# A nanobody against a Brevibacterium SGNH/GDSL hydrolase

The target is an SGNH/GDSL hydrolase family protein from Brevibacterium.

Target sequence: MKELDLTSRATWVFTGDSITQGVFHTYGSRSWVELVSEQVRWELRRVQDIVINSGVSAWTALEINADFEYLVGRFNPQVLNVSLGTNDALDGESGLTNFQRRLAEIVQQGHGIRATVVLHTPVLVMPDAPVPRRKWMTAYAEAIRNVAEAEDALLVDHEQHWRQHFGAEAPTAWMDDSTHPNAVGHRHIAEITLQALRLGSLREPF

Starting nanobody, numbered sequentially along the chain: QVQLQESGGGLVQAGGSLRLSCAASGNTYGLLRMGWYRQAPGKEREFVAAIAITGNSNYADSVKGRFTISRDNAKNTVYLQMNSLKPEDTAVYYCASEEYDYWGQGTQVTVSS

The two are predicted to dock like this:
């Protein structure tokens, strides 16, 4: 399994959708990206690393692929985290081939600028989520796993971790609505990300 | 709160055209991505087309080249121009907003042989 090469300072880009953007649904608490940033920059003593969040609410692989230079490339990152699938799954079965292709192109663009690319599967949703999302999220998570293997990207498999602990449905206590995690959910996304990337564990706040 | 109202459905012969409209009202500031979905009798709702506020669009393979999605941001309205209609396009067509999980009540499109 590939590991991050952190022998020198790095610029990190996290891109994706509303869950990456992390506005509103945590009500001012730190998003998973902010928690990872604190762990990397403070707890791991990488004080010169820069973390950029270019997640955009409602975005899918289509928008990220089409606007890669603006959202990612201009920052010249050494580590690129891509978290997509939740909005893409609304396209159902007929969108799956395009999603897989566009995600592969995003990875290829990341490798083209010499970034280490990390793909994230989506977290689970609640039973009252829209039917196309609820029905097709698992297939989109599998597409992400397939792209990570085919394109030689790192994988953080949130969907698998949540499923192993909760079964098919997101726990109410971790969600702000049927689809978006709250602050507790964001903390667990950060913890899974840190574990998968071997970046330690979050410290409990005093 | 957002309300979505579809219009423009109806009965049309194969090879014909229809234009669907979806008017959004209420608190529309967060309508960053809008889509059209359809549900044929006995089948599950499936994706047809979507358009971001930027104009970027995506289509199901079965409609690519025949359908065009567009939006008028000033009117908070999304359109689906459906050309070269086939009997398999017969369905109830729904407009949706992803971010708020809002759906319209649907408009029937029936394509006869």
């Amino acid at each position: 399994m590939k590991e991050l090469d952190l022998t020198s300072r790095a610029t990190w880009v996290f891109t994706g959708d509303s869950i990456t953007q992390g506005v509103f649904h945590t009500y001012g608490s730190r998003s998973w990206v902010e928690l990872v940033s604190e762990q990397v920059r403070w707890e791991l003593r990488r004080v010169q690393d820069i973390v950029i969040n270019s997640g955009v609410s409602a975005w899918t692989a289509l928008e990220i692929n089409a606007d890669f230079e603006y959202l990612v490339g201009r920052f010249n990152p050494q580590v690129l985290n891509v978290s997509l699938g939740t909005n893409d799954a609304l396209d159902g079965e007929s969108g799956l081939t395009n999603f897989q292709r566009r995600l592969a192109e995003i990875v290829q663009q990341g490798h083209g600028i010499r970034a280490t690319v990390v793909l994230h599967t989506p977290v689970l949703v609640m039973p009252d989520a829209p039917v196309p999302r609820r029905k097709w999220m698992t297939a989109y998570a599998e597409a992400i796993r397939n792209v990570a293997e085919a394109e030689d990207a790192l994988l953080v498999d949130h969907e698998q971790h949540w499923r192993q602990h909760f079964g098919a449905e997101a726990p109410t206590a971790w969600m702000d609505d049927s689809t978006h995690p709250n602050a507790v959910g964001h903390r667990h996304i950060a913890e899974i990300t840190l574990q998968a990337l071997r970046l330690g564990s979050l410290r409990e706040p005093f | 709160q957002v309300q979505l109202q579809e219009s423009g459905g109806g009965l049309v012969q194969a090879g014909g055209s229809l234009r669907l409209s979806c008017a959004a009202s209420g608190n529309t500031y967060g309508l960053l991505r809008m889509g059209w979905y359809r549900q044929a009798p006995g089948k599950e709702r499936e994706f047809v087309a979507a358009i971001a506020i930027t104009g970027n669009s995506n289509y199901a393979d079965s409609v690519k080249g025949r359908f065009t999605i567009s939006r008028d941001n000033a009117k908070n309205t999304v359109y689906l121009q459906m050309n070269s209609l086939k009997p398999e396009d017969t369905a109830v067509y729904y407009c949706a907003s992803e971010e708020y999980d809002y759906w319209g009540q649907g408009t029937q499109v029936t394509v006869s042989s």

All structures and binding effects here are predicted by computation, not measured in a laboratory.

## Contacts across the three CDRs

The first variant changes the binder's Leu32 to Val. This CDR1 leucine rests against Ser57 in a target loop. The predicted effect on binding is unfavorable, so the starting design remains the incumbent, the best design so far. The variant has no reliable pose. Valine is shorter and branches nearer the backbone, which suggests that shape matters here as well as hydrophobicity.

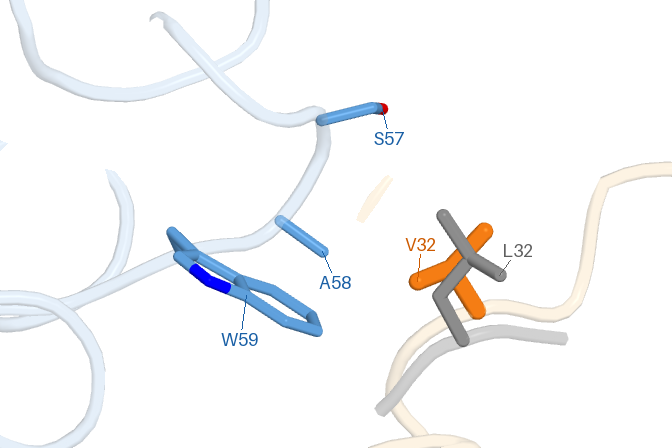
Leu32 to Val near target Ser57, Ala58 and Trp59, with the old side chain gray, the new one orange and the target's residues blue. Each close-up shows one of several predicted models, with close polar atoms joined by dashes; the description keeps to bonds found in a majority of the models.

Next comes Asp101 to Gln in CDR3. The aspartate lies against target Pro130, forms a salt bridge with Arg133 and hydrogen-bonds to Ser178. This variant is predicted to bind more loosely than the incumbent and is dropped. Its placement is uncertain, but a longer, neutral amide cannot make a salt bridge, and that is the likely cost.

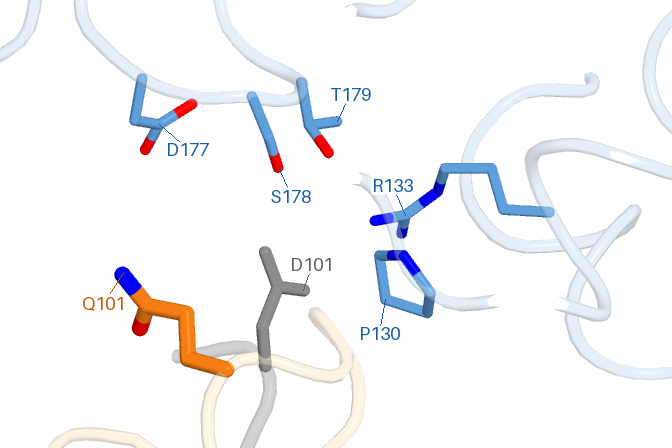
Asp101 to Gln, laid onto the earlier pose, with target Pro130, Arg133, Ser178 and Thr179.

In CDR2, Asn58 hydrogen-bonds to the target's Asp91 and Arg102, and the mutation is Asn58 to Trp. Of the two designs, the better predicted binder is the incumbent. No dependable pose emerges for the variant. A bulky indole is probably a poor substitute for a compact polar group between two charged residues.

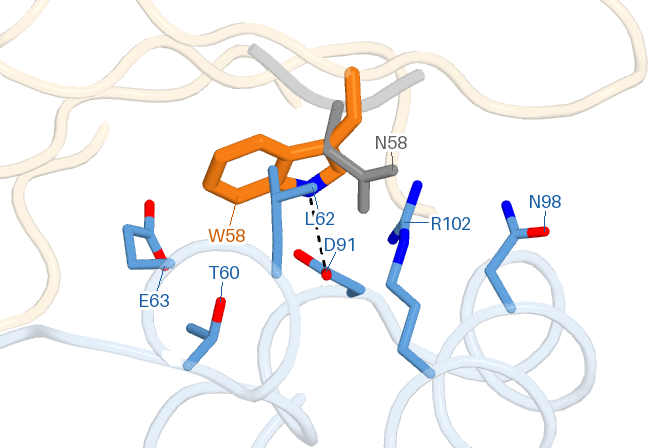
Asn58 to Trp among target Leu62, Asp91, Asn98 and Arg102.

Consider Arg33 to Leu. This CDR1 arginine leans on target Thr60 and makes salt bridges with both Glu63 and Asp91. The mutation is predicted to hurt binding and is not kept. The complex cannot be modelled with confidence, plausibly because leucine leaves two target carboxylates without their positive partner.

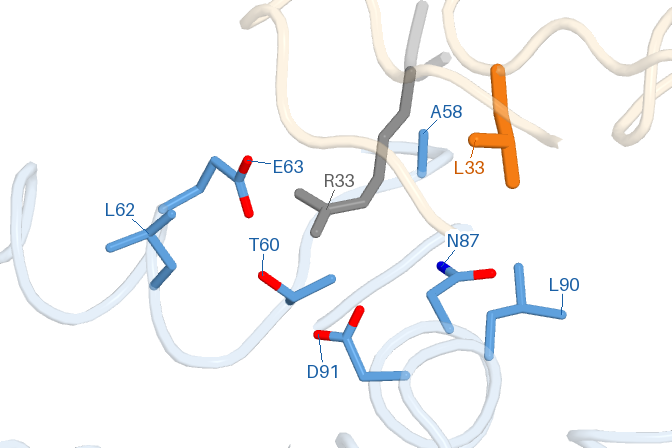
Arg33 to Leu with target Thr60, Glu63 and Asp91.

Glu98 to Asp shortens a CDR3 side chain that sits against target Leu90. The variant is expected to keep about the same affinity, and the incumbent stays. Asp98 still touches Leu90. Neither acid makes a salt bridge with the target, which may be why the length makes little difference.

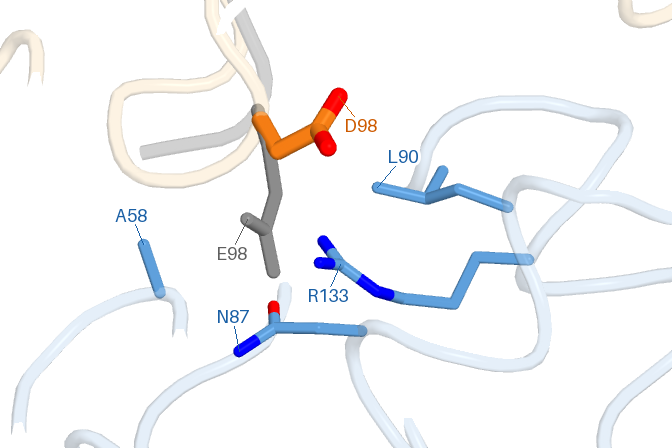
Glu98 to Asp near target Asn87, Leu90 and Arg133.

The next variant combines Leu32 to Met with Ala52 to Ser. Leu32 contacts target Ser57, while Ala52, in CDR2, lies against target Trp59 and Glu63. Predicted binding after these mutations is worse than the incumbent's, and the pair is set aside. There is no trustworthy pose to inspect. Flexible methionine may fail to reproduce leucine's shape, but this variant cannot separate that from any effect of the serine.

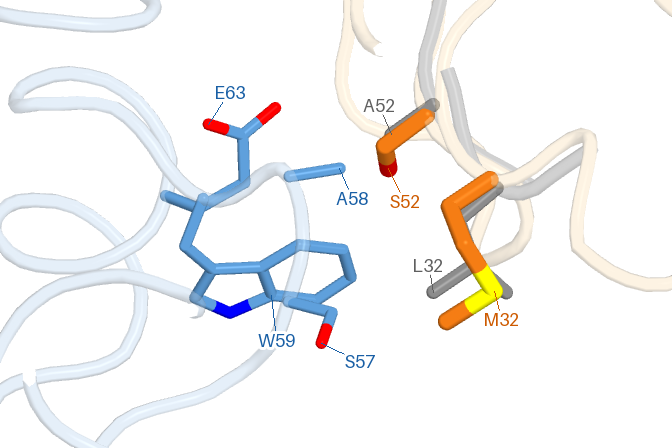
Leu32 to Met and Ala52 to Ser with target Ser57, Ala58, Trp59 and Glu63.

## CDR2 at the target helices, and the CDR3 loop

Asn58 to Asp puts a charge on the binder residue that hydrogen-bonds to target Asp91 and Arg102. The computed effect on binding is favorable, and this variant becomes the incumbent. Asp58 forms a salt bridge with Arg102, although it also sits near the like-charged Asp91. The attraction apparently outweighs the repulsion, with almost no change in size. Elsewhere, binder Asn56 now touches target Leu62, and binder Glu99 gains a hydrogen bond to target Ser18.

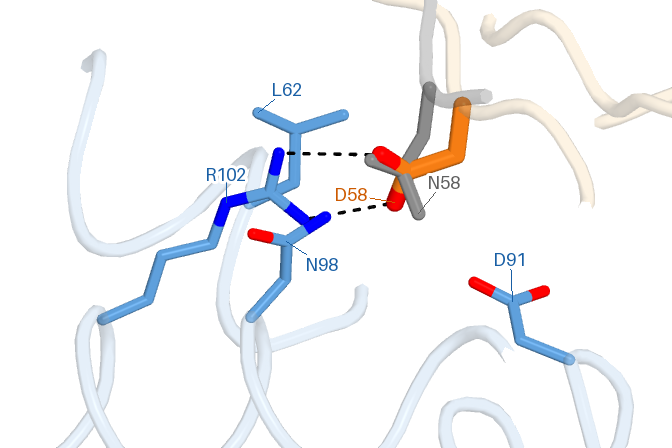
Asn58 to Asp with target Leu62, Asp91, Asn98 and Arg102.

Tyr100 to His alters a CDR3 residue that has no lasting contact with the target. This variant is predicted to bind far more tightly, so His100 joins Asp58 in the incumbent. The histidine makes no stable contact either, although the binder's framework Arg45 gains a hydrogen bond to the backbone of target Val131. The contacts do not explain so large a gain. An indirect effect on the shape of CDR3 is one possibility.

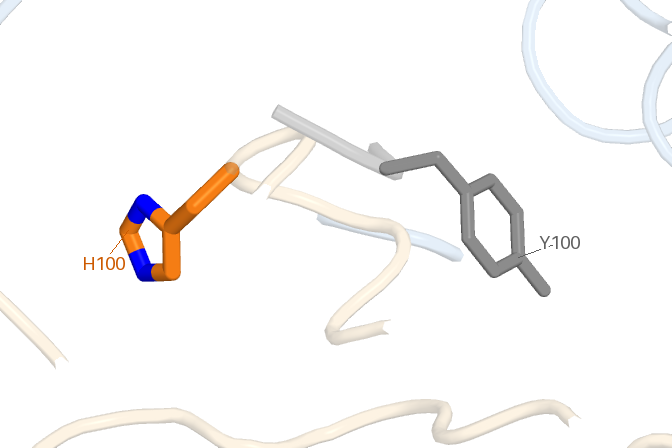
Tyr100 to His, with the old binder laid onto the new pose and no target residue close enough to draw.

Now Arg33 to Glu is paired with Glu99 to Asp. Arg33 bridges target Glu63 and Asp91 and touches Thr60, while Glu99 lies against target Ser57 and Ala58. Between incumbent and variant, the better predicted binder is the incumbent, by a wide margin. The variant finds no convincing pose. Placing an acid beside two target acids is the likely trouble, consistent with the leucine result at position 33, though the two mutations are not separated.

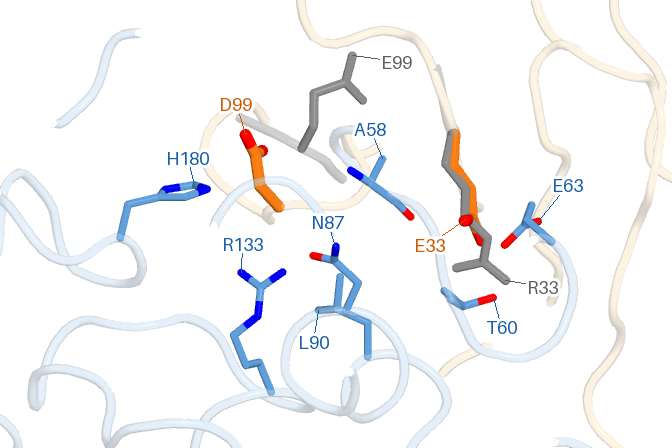
Arg33 to Glu and Glu99 to Asp, laid onto the earlier pose, with target Ala58, Thr60, Glu63 and His180.

Take Glu98 to Ile together with Glu99 to Asp. The first glutamate contacts target Leu90, and the second target Ser57 and Ala58. The pair is predicted to help binding, and both mutations pass into the incumbent. Ile98 packs against Asn87 as well as Leu90, while Asp99 retains only the Ala58 contact. A hydrophobic side chain plausibly suits Leu90 better than either acid does, but the gain belongs to the pair.

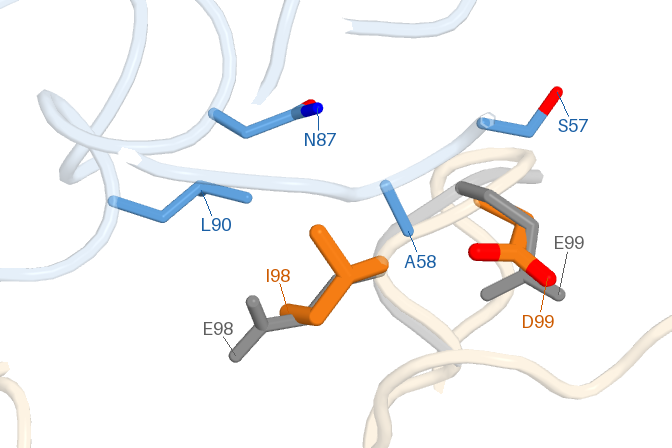
Glu98 to Ile and Glu99 to Asp with target Ser57, Ala58, Asn87 and Leu90.

Asp99 to Glu and His100 to Tyr restore two starting residues. Asp99 touches target Ala58, and His100 has no persistent partner. The variant is expected to lose affinity, so Asp99 and His100 stay. Glu99 hydrogen-bonds to target Ser18, His180 and the Ala58 backbone, and lies against Ser57 and Ala58. Tyr100 remains out of steady contact. More hydrogen bonds thus need not mean a better design. Given the earlier result at position 100, losing the histidine is the likelier cause.

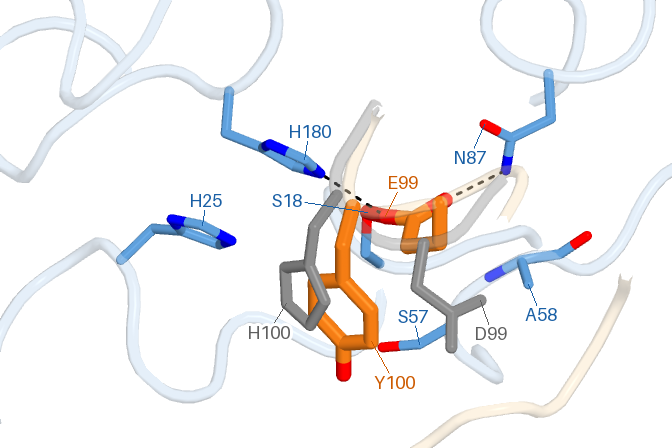
Asp99 to Glu and His100 to Tyr with target Ser18, Ser57, Ala58 and His180.

## The target loops around Trp59 and Pro130

Leu32 to Ile swaps the CDR1 residue resting on target Ser57 for its isomer. Modelled binding is far worse than the incumbent's, and leucine is retained. Ile32 touches target Ser57, Ala58 and Trp59, so a shortage of contacts is not the explanation. Like valine, isoleucine branches at the beta carbon, which may strain CDR1 or spoil its fit. All three replacements are consistent with a preference for leucine's particular shape.

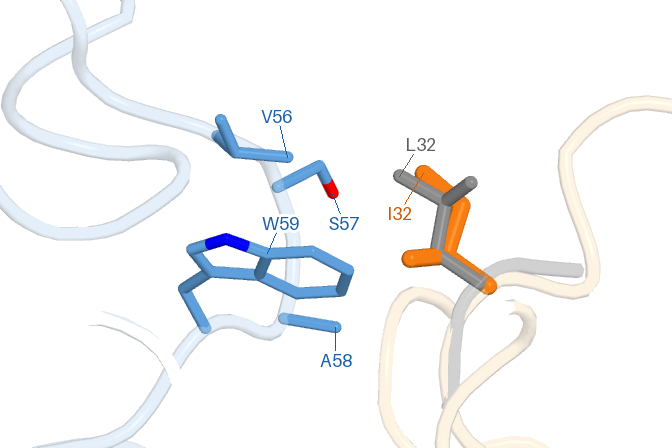
Leu32 to Ile beside target Val56, Ser57, Ala58 and Trp59.

Two CDR3 mutations follow, Ile98 to Ser and Asp101 to Ser. Ile98 packs against target Asn87 and Leu90. Asp101 touches Pro130, pairs with Arg133 and, in this incumbent, hydrogen-bonds to Thr179. The predicted effect is strongly unfavorable, and neither mutation is kept.

Ser98 only grazes target Ala58 and Leu90, Ser101 has no stable contact, and the binder shifts. Its Leu32 leaves target Ser57, and its Tyr37 stops packing against Leu90 and Pro132. New contacts form from binder Arg33 to Glu63, Tyr37 to Asp91 and Phe47 to Ser94, but apparently do not compensate. Removing a hydrophobic contact and a salt bridge together probably leaves CDR3 poorly anchored.

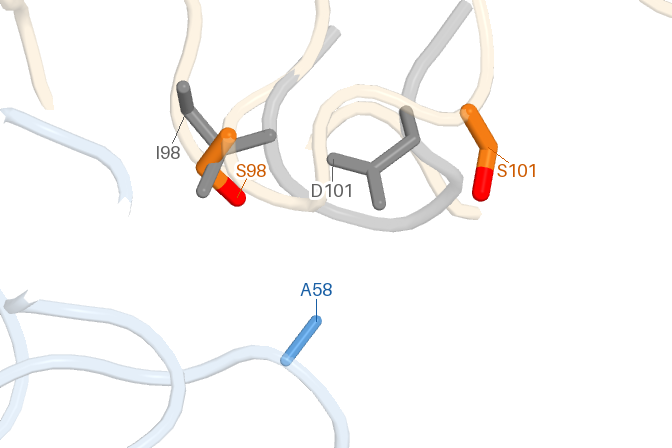
Ile98 to Ser and Asp101 to Ser near target Ala58, with the old binder laid onto the new pose.

## CDR2 and positions in the flanking loops

Ala52 to Leu and Asp58 to Leu make CDR2 more hydrophobic. Ala52 contacts target Trp59 and Glu63, while Asp58 touches Leu62 and pairs with Arg102, close to Asp91. This variant is predicted to bind far more loosely and is discarded. Its pose is unresolved. Leucine cannot form the salt bridge at position 58 and may be too large at 52, so either mutation could be responsible.

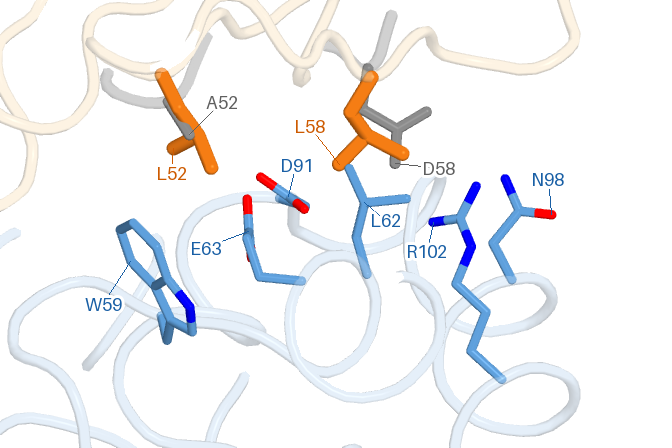
Ala52 to Leu and Asp58 to Leu with target Trp59, Glu63, Asp91 and Arg102.

Ala52 to Ser returns, now with the binder's Ser57 to Asp. Ala52 lies against target Trp59 and Glu63, and binder Ser57 just brushes target Leu62. Of the two designs, the better predicted binder is the variant, which becomes the incumbent with both mutations. Ser52 keeps the same partners and Asp57 still hardly reaches Leu62, so the contacts leave the gain unexplained. Serine is evidently acceptable at 52 in this setting, which points toward Met32 as the problem in the earlier pairing.

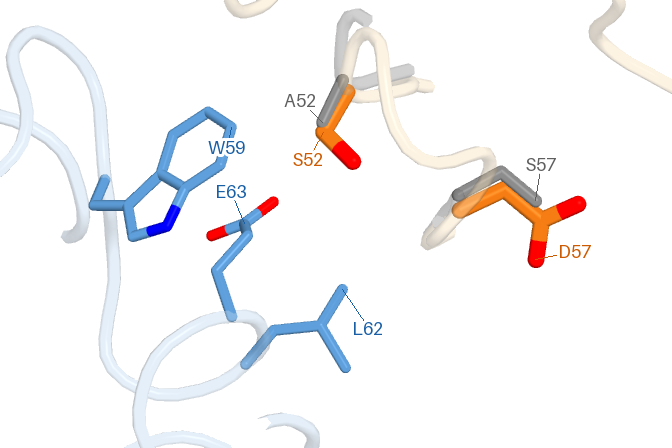
Ala52 to Ser and Ser57 to Asp with target Trp59, Leu62 and Glu63.

Consider Tyr29 to Ile with Ile98 to Gln. Tyr29, in CDR1, has no steady target contact, whereas Ile98 now packs against target Ala58, Asn87 and Leu90. The pair is predicted to hurt binding badly, and the incumbent stands.

Ile29 also lacks a stable contact, Gln98 keeps only Ala58, and the pose moves. Binder His100 reaches target Leu90, but Tyr37 loses Leu90 and Pro132, and Arg45 loses its hydrogen bond to Val131. This resembles the shift seen with Ser98 and suggests that isoleucine helps seat the binder, although the change at 29 may contribute.

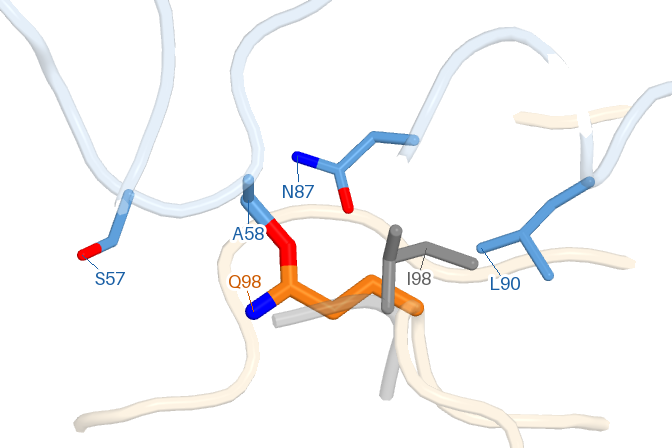
Ile98 to Gln with target Ser57, Ala58, Asn87 and Leu90.

Tyr29 to Leu is combined with Asn56 to Arg. Tyr29 makes no lasting contact, and Asn56, in CDR2, rests on target Leu62. The variant is expected to lose a great deal of affinity and is not carried forward. Leu29 has no steady partner, while Arg56 touches Leu62 and Ala66 and forms a salt bridge with target Asp67. However, binder Arg45 loses its hydrogen bond to Val131, and Ser52 loses Glu63. The long arginine may disturb the fit. Alternatively, Tyr29 may support CDR1, since both variants replacing it fare poorly, but neither isolates it.

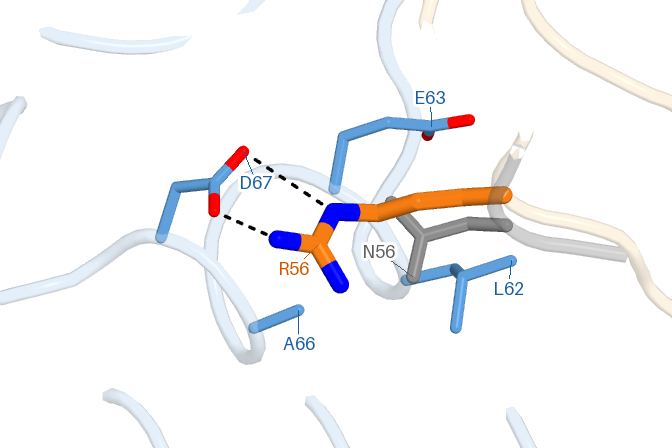
Asn56 to Arg with target Leu62, Glu63, Ala66 and Asp67.

## What the target wants from a binder

The best design overall carries Ala52 to Ser, Ser57 to Asp, Asn58 to Asp, Glu98 to Ile, Glu99 to Asp and Tyr100 to His. It is predicted to bind far better than the start, with a confidently modelled interface.

Final sequence: QVQLQESGGGLVQAGGSLRLSCAASGNTYGLLRMGWYRQAPGKEREFVAAISITGNDDYADSVKGRFTISRDNAKNTVYLQMNSLKPEDTAVYYCASIDHDYWGQGTQVTVSS

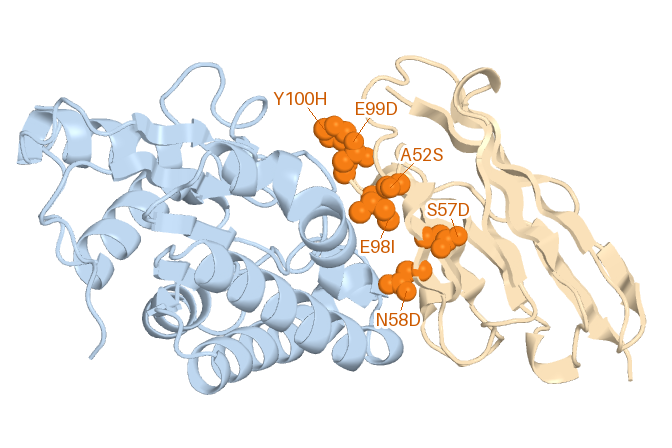
The final complex, with the target pale blue, the binder pale orange and side chains that differ from the start as orange spheres.

The predictions favor three matched charges: binder Arg33 against target Glu63 and Asp91, Asp58 against Arg102, and Asp101 against Arg133. Around these, they favor leucine at 32 against the target's Ser57 and Trp59, a small residue at 52, and hydrophobic isoleucine at 98 against target Ala58, Asn87 and Leu90. Histidine is preferred to tyrosine at 100 despite making no steady contact. Asp57 and Asp99 are supported only as members of pairs.

The binder's framework also carries part of the modelled interface, though no variant mutates it. Tyr37 lies against target Leu90 and Pro132, Phe47 against Asp91, and Trp103 against Pro130. Glu44 pairs with target Lys135, and Arg45 hydrogen-bonds to the Val131 backbone.

The predictions argue against removing the charges at binder positions 33 and 101, beta-branching at 32, and bulky or hydrophobic residues at 58. On the weaker evidence of paired mutations, they also discourage leucine at 52, serine or glutamine at 98, arginine at 56 and replacing Tyr29. Several variants gain contacts while losing predicted affinity, so a new contact counts only if the rest of the interface holds.